The target is the cobalamin biosynthesis protein CbiX from Sulfurimonas, or possibly one domain of it.

Target sequence: MNGYILLSHGSKVKASNDATREVLEKLRVNIENIELAFLELAEPDFEDAVKKLKTAGVSSVTVLPLFLAPGKHVREDVPHLASTCSKKYDIKIEVLDHIGANSAYAKMIEDILLSR

Starting nanobody (VHH), numbered sequentially along the chain: QGQLVESGGGLVQPGGSLRLSCADAGSNLGILYMGWYRQAPGKERELVARIYKSGLTIYADFVKGRFTISRDNAKSTLYLQMNSLKPEDTAMYYCAKIQKIGDDEFKEYWGQGTRVTVSA

Predicted complex (target, then binder):
């Protein structure tokens, strides 16, 4: 059974984090075993999300970083964090390229602009 | 305010070691993570190491196994053991704590910093 984590950077601005939580709730309508995690400044953190999915019986997790243009240390730290959690909870974790590097991102922008 | 106090900085030769300490006079409840950051003159502040509430740690790539972050909960003290120091490690080192202070509310606390100078 596969699970999913949306990984947000996190923000001091509560409204920013709440906007991301609203995206999670929309996705939960059609996607089971999906969680949101924050790298900084908010809960749940990445480990919290992994633990929740493991408790729900998930055996593998796909992580989508919700970064448009992450800095070098963020790009490097996320795979390390995922690797450490994978070992700790005996769960397979795959980290996708961040959303800004995904080919679907340009298509999403095009769809938004042309649907006006 | 001044609840985090760093110490242990100083002048050291390349290849030397220092142990930084960060004494936390505040509550241990609700800590999401603590970390060490550094800032060299003219550069942006950067993460050195972070330790999460569970004890899970991450390190910046430039650390390359030379530094170790740890926390002694009984003493409310965060440490950074710095070995094999290089001139490029010269910077002001800051301790930070991110702590839950209410329902879905978090506060960021910073120390005043301790200076590390690595030179021949």
């Amino acid at each position: 059974m596969n699970g999913y984590i949306l990984l947000s950077h996190g923000s001091k601005v509560k409204a920013s984090n709440d906007a991301t939580r609203e995206v999670l709730e929309k996705l939960r309508v059609n996607i089971e075993n999906i969680e949101l995690a924050f790298l900084e400044l908010a809960e749940p953190d990445f480990e919290d999300a992994v633990k929740k999915l493991k408790t729900a019986g998930v055996s593998s997790v796909t992580v989508l970083p919700l970064f448009l243009a992450p800095g070098k240390h963020v790009r490097e730290d996320v795979p390390h964090l995922a690797s450490t959690c994978s070992k700790k909870y005996d769960i397979k974790i795959e980290v996708l390229d961040h959303i800004g590097a995904n080919s679907a991102y340009a298509k999403m922008i095009e769809d938004i602009l042309l649907s006006r | 305010q001044g609840q985090l106090v760093e110490s242990g900085g100083g002048l050291v030769q390349p290849g030397g070691s220092l142990r930084l300490s960060c004494a936390d006079a505040g509550s241990n409840l609700g800590i999401l993570y603590m970390g060490w950051y550094r800032q060299a003159p003219g550069k942006e502040r950067e993460l050195v190491a972070r330790i999460y509430k569970s004890g899970l740690t991450i390190y910046a790539d430039f650390v390359k196994g030379r530094f170790t972050i740890s926390r002694d909960n009984a003493k409310s003290t965060l440490y950074l053991q710095m070995n094999s120091l290089k001139p490029e490690d010269t910077a002001m080192y800051y301790c930070a704590k991110i702590q839950k202070i209410g329902d879905d509310e978090f506060k960021e606390y910073w120390g005043q910093g301790t200076r590390v100078t690595v030179s021949a």

All structures and effects on binding come from a structure prediction model, so they are presumably sensible estimates, but none has been measured.

The first step applies L32I/L56K to the starting design, which serves as the template until a variant outranks it, and predicted affinity decreases sharply. In the template, L32 in CDR1 rests against target A42 and E43, and L56 in CDR2 against target E47 and T84. The variant cannot be placed on the target with confidence. Lysine might seem a natural partner for E47, but any such attraction fails to rescue the pair, and either swap could be responsible.

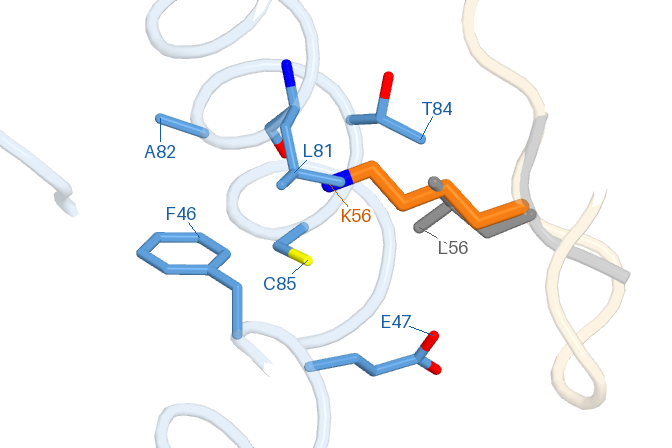
L56K, overlaid on the template's pose near target E47, T84 and C85, with the old side chain gray, the new one orange and target residues blue. Dashes in these pictures mark polar contacts in a single prediction; the discussion ignores those that don't recur across predictions.

Y33R is predicted to weaken binding greatly. The binder's Y33 lies against target E40 and forms a hydrogen bond to the backbone of target L41. Arginine could in principle pair with the glutamate, yet no reliable complex emerges, suggesting that a flexible, charged side chain is a poor substitute for the ring.

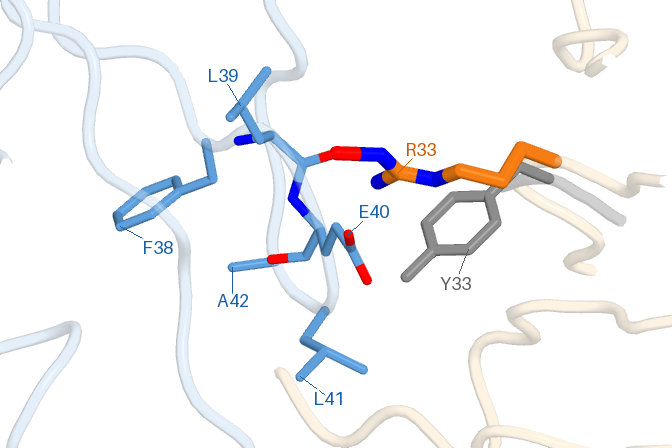
Y33R beside target residues F38 to A42.

The double swap R50D/F106Y gives a far poorer predicted binder. In the template, R50 forms a salt bridge with target E40, while F106 in CDR3 covers target L41, A42 and E43. Aspartate would bring a like charge toward E40, and tyrosine would add a hydroxyl that is costly to bury without a partner. Both explanations are plausible, but the variant has no trustworthy pose to check them against.

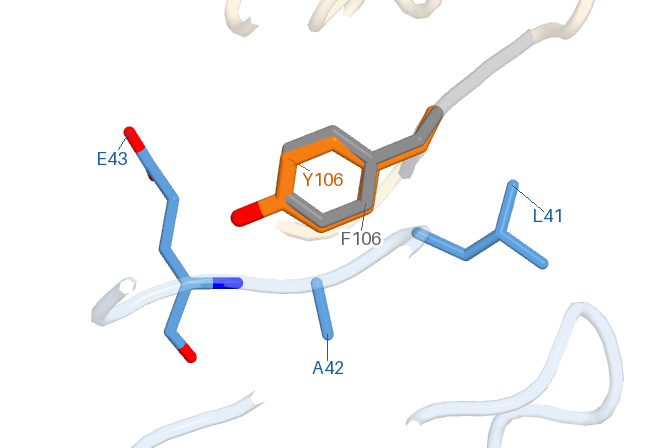
F106Y, overlaid on the template's pose, with target L41, A42 and E43.

With L32W/L56G, predicted affinity decreases steeply, and the binder's placement becomes uncertain. Tryptophan may be too bulky for the space that binder L32 occupies beside target A42 and E43, while glycine removes the side chain that meets target E47 and T84. Crowding at one site cannot be separated from lost packing at the other.

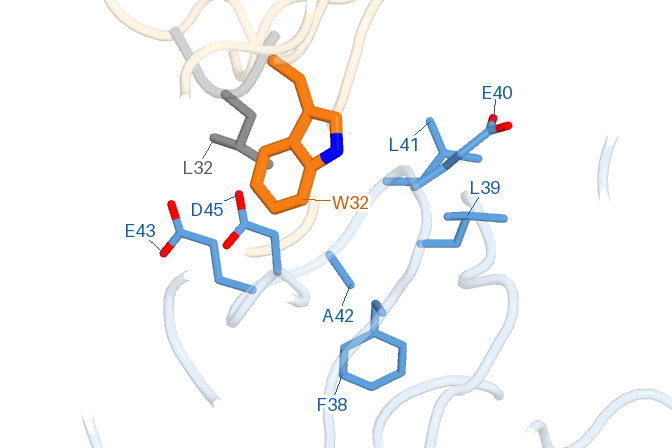
L32W with target residues F38 to E43 and D45.

D104W, in CDR3, is predicted to diminish binding severely. The binder's aspartate forms salt bridges with target K14 and R21, although it also sits near the like charge of target D18. Tryptophan would relieve that repulsion but forfeit both bridges. No dependable pose results, which suggests that the bridges are worth more than the repulsion costs, or that the large ring does not fit.

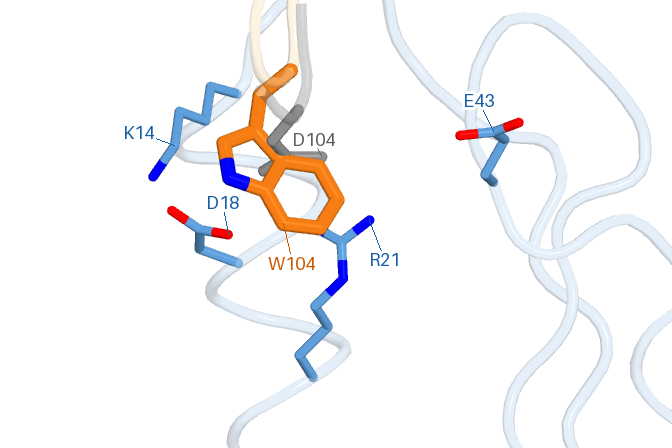
D104W among target K14, D18, R21 and E43.

The next step, L56F, yields a much poorer predicted binder with no well-defined docking. Phenylalanine keeps the position hydrophobic, so hydrophobicity alone appears insufficient. The surface around target E47 and T84 probably accommodates a branched leucine more readily than a broad, rigid ring.

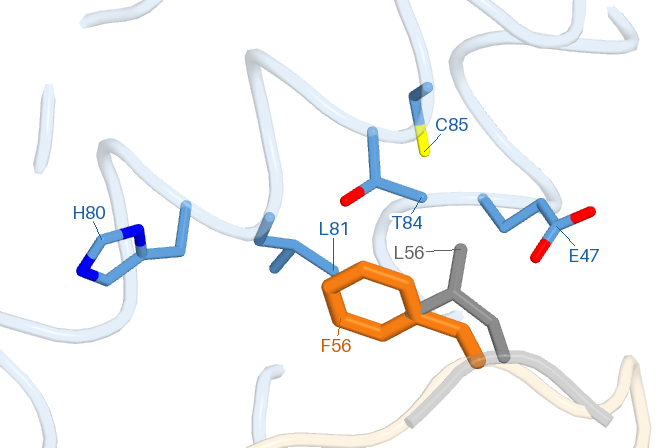
L56F near target E47, H80, L81, T84 and C85.

L32F/I58L is predicted to weaken binding by a wide margin. The first swap enlarges the binder side chain facing target A42 and E43. The second moves the branch point of a side chain that lies against target D77 and L81. Phenylalanine is the bigger chemical change, but with two swaps and no credible model of the complex, this step cannot assign the loss.

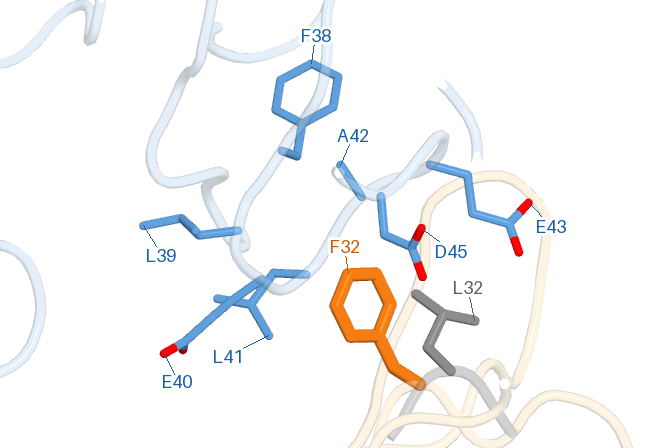
L32F alongside target residues F38 to E43 and D45.

For R50V/S54N, predicted affinity decreases markedly. Valine cannot reproduce the salt bridge from binder R50 to target E40, and asparagine, being longer than serine, may disturb the hydrogen bond from binder S54 to target E47. The variant's pose is too uncertain to show what takes the place of either contact.

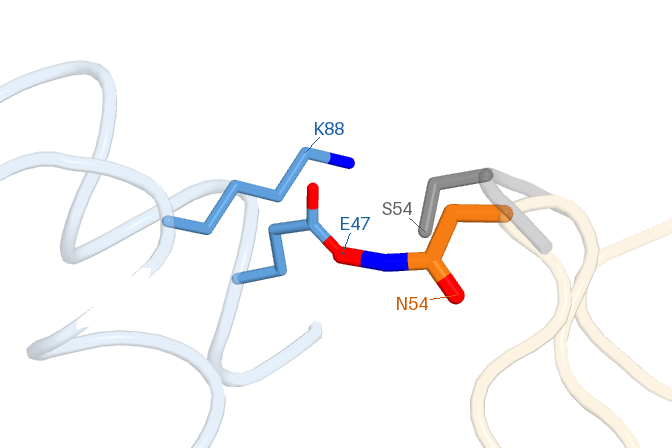
S54N with target E47 and K88.

R50W alone makes a far poorer predicted binder, again without a settled pose. The binder's arginine both lies along target E40 and complements its charge. Tryptophan offers ample surface but no charge, so bulk does not seem to replace the salt bridge, although poor steric fit may also contribute.

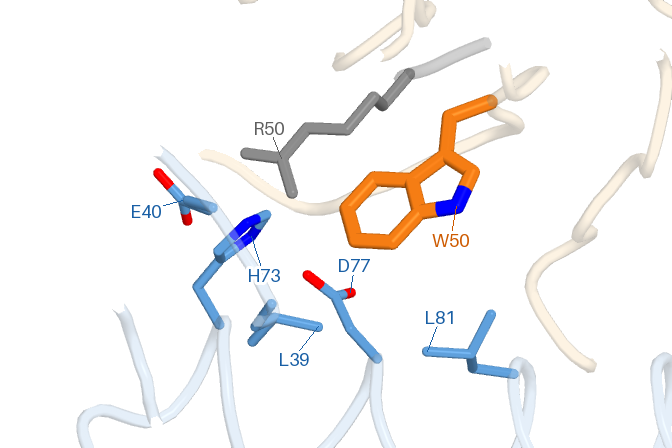
R50W near target L39, E40, H73, D77 and L81.

Y33A/L56I is predicted to diminish binding greatly. Alanine strips away the ring that meets target E40, along with the hydroxyl available to the target's L41 backbone. Isoleucine preserves leucine's volume but presents a different shape to target E47 and T84. The complex is not reliably modelled, and both swaps may contribute.

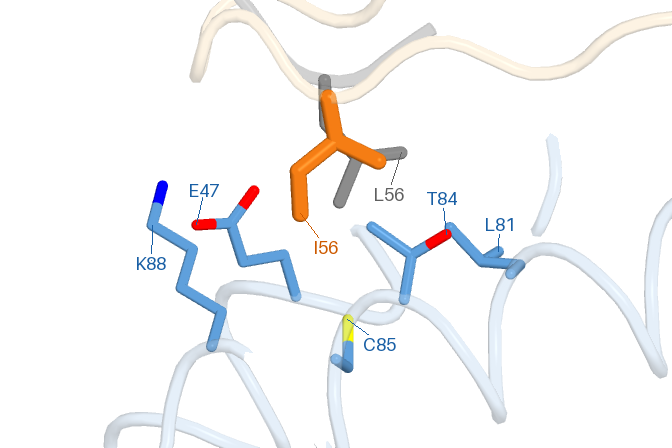
L56I among target E47, L81, T84, C85 and K88.

With Y33I, predicted affinity decreases, though less drastically than with arginine at the same position. The new contacts cannot be read with confidence. Isoleucine may retain some of the nonpolar surface that tyrosine offers target E40, but it has neither the flat face nor a side-chain group able to hydrogen bond to target L41.

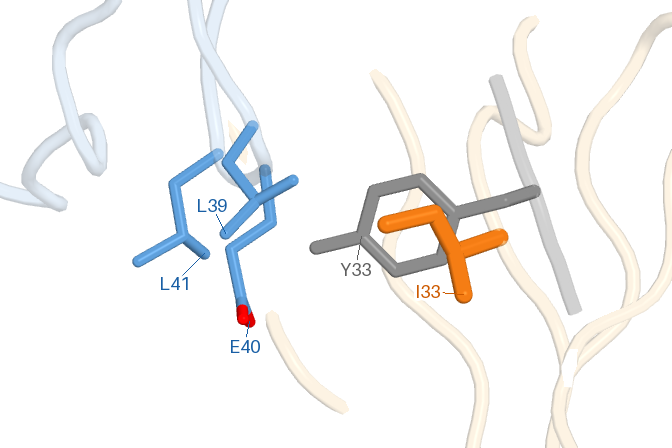
Y33I beside target L39, E40 and L41.

Y33V/Y59D is predicted to weaken binding severely, and leaves no convincing pose. Valine gives up the ring and hydroxyl that binder Y33 presents to target E40 and L41. Binder Y59 has no consistent contact with the target, but an aspartate there could affect the nanobody's own structure or add unwelcome negative charge near an acidic surface.

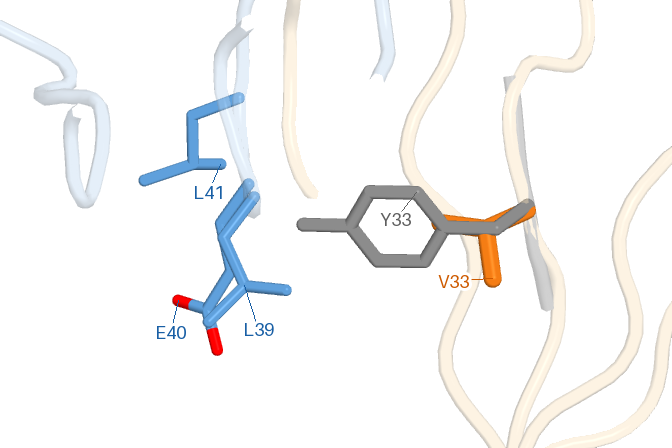
Y33V, overlaid on the template's pose, with target L39, E40 and L41.

Y33H leaves predicted affinity essentially unchanged, and the template keeps its tyrosine. Histidine only grazes target L39 and E40 and lacks the hydrogen bond to target L41. Elsewhere, binder D61 and the backbone of binder Y59 gain hydrogen bonds to target H80, while D61 loses its packing against target E76 and binder D104 loses its salt bridge to target K14. These shifts may offset one another. Since histidine fares better than arginine or isoleucine, a flat aromatic ring may matter more here than the hydrogen bond.

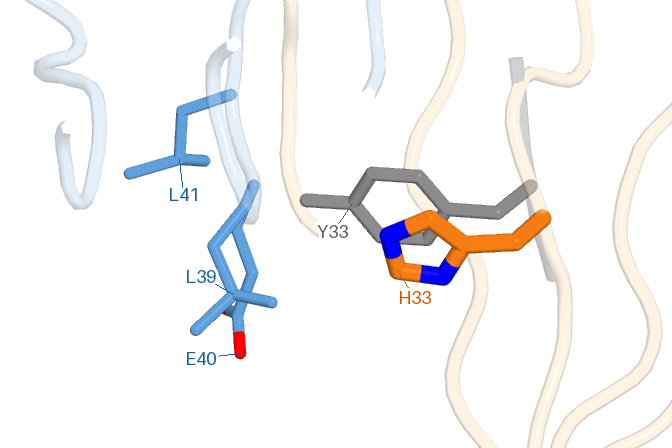
Y33H next to target L39, E40 and L41.

I98V, in CDR3, is predicted to strengthen binding, and the variant becomes the template. Valine is shorter than isoleucine by one carbon and sits against the same target residue, L41. The only other contact change is the loss of the salt bridge from binder D104 to target K14, so the contacts do not explain the gain. The smaller side chain may simply fit more comfortably.

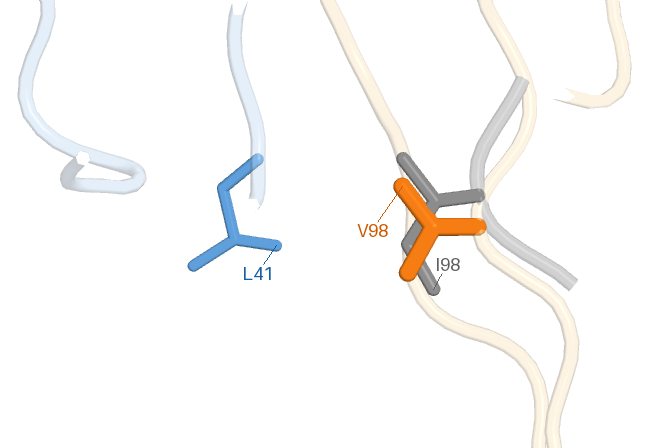
I98V with target L41.

On this template, which now carries V98, R50G produces a much poorer predicted binder that cannot be docked with any certainty. Glycine removes both the packing and the salt bridge with target E40, and may loosen the backbone. Since very large and very small replacements both fare badly, arginine's combination of reach and positive charge is probably what counts.

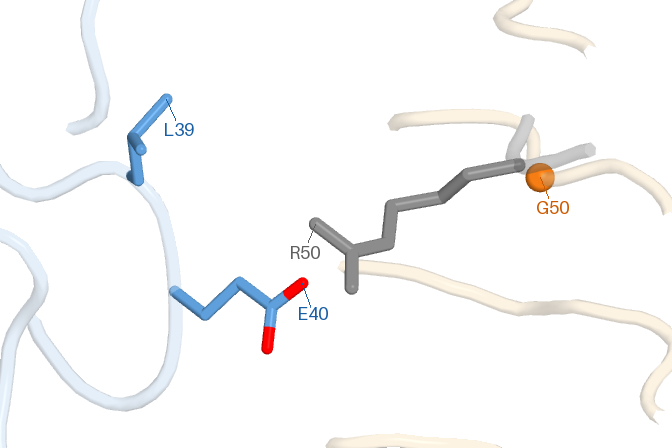
R50G beside target L39 and E40.

K53L is predicted to diminish binding sharply. The binder's lysine, in CDR2, forms salt bridges with target E43 and D48. Leucine can make neither and would set a nonpolar group among carboxylates. That mismatch is a likely cause, although the variant's own contacts remain unresolved.

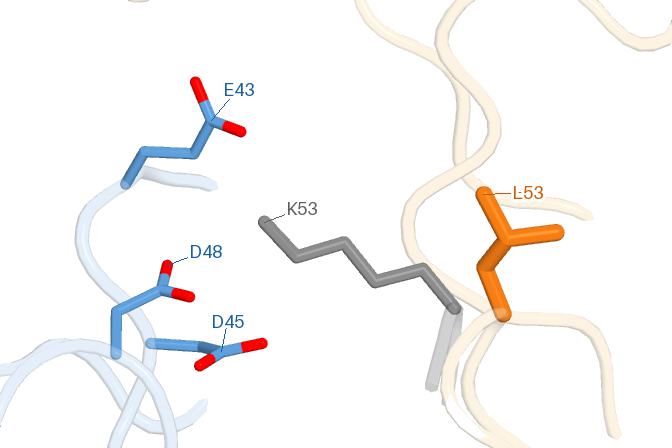
K53L, overlaid on the template's pose, with target E43, D45 and D48.

S54G/I58L is predicted to boost binding, and both swaps join V98 in the template. Binder position 54 trades serine's hydrogen bond to target E47 for a backbone hydrogen bond to target K88. L58 rests against target D77, H80 and L81, as I58 does in the preceding template. Further away, binder Y52 gains a hydrogen bond to the target's L39 backbone, binder K53 adds a salt bridge to target D45, and binder E108 comes to lie against target L41. Glycine's backbone freedom or leucine's altered shape may let CDR2 settle differently, but neither swap can be credited alone. The presence of I58L here does suggest that L32F is the liability in the earlier L32F/I58L pair, although the templates differ.

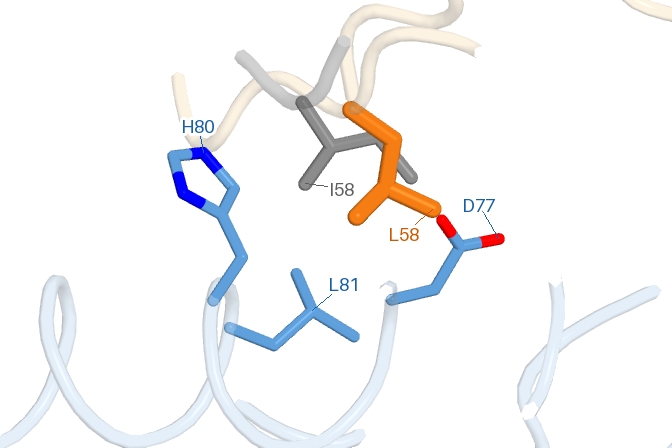
I58L with target D77, H80 and L81.

The best design of the series carries S54G/I58L/I98V. It is a far better predicted binder than the start, and its interface is modelled with moderate confidence.

Final sequence: QGQLVESGGGLVQPGGSLRLSCADAGSNLGILYMGWYRQAPGKERELVARIYKGGLTLYADFVKGRFTISRDNAKSTLYLQMNSLKPEDTAMYYCAKVQKIGDDEFKEYWGQGTRVTVSA

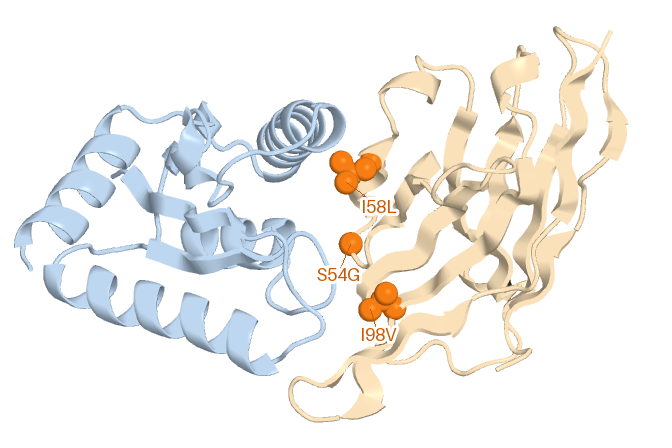
The whole final complex, with the target pale blue, the binder pale orange and the residues changed by S54G/I58L/I98V as orange spheres.

Against this target, the predictions favor a binder that surrounds the loop from L39 to D45 with positive charge and closely fitted side chains. Binder R50 pairs with target E40, binder K53 with target E43, D45 and D48, and binder K100 with target E43. The charges reverse at a basic patch, where binder E108 pairs with target K12, and binder D104 with target R21 and, in the final model, once more with K14. Single swaps support keeping R50, K53 and D104, whereas the roles of K100 and E108 rest on modelled contacts alone.

For packing on that loop, the predictions favor an aromatic ring at binder position 33, either tyrosine or histidine, and valine over isoleucine at 98. Binder L32 and F106 also cover the loop and are reasonable to retain, though they are varied only in pairs. Against the target's helices, the favored binder has leucine at 56 and the combination of G54 with L58. The changes to avoid are removing the charge at 50, 53 or 104, placing a non-aromatic residue at 33, and introducing a bulky ring at 56 or, probably, at 32.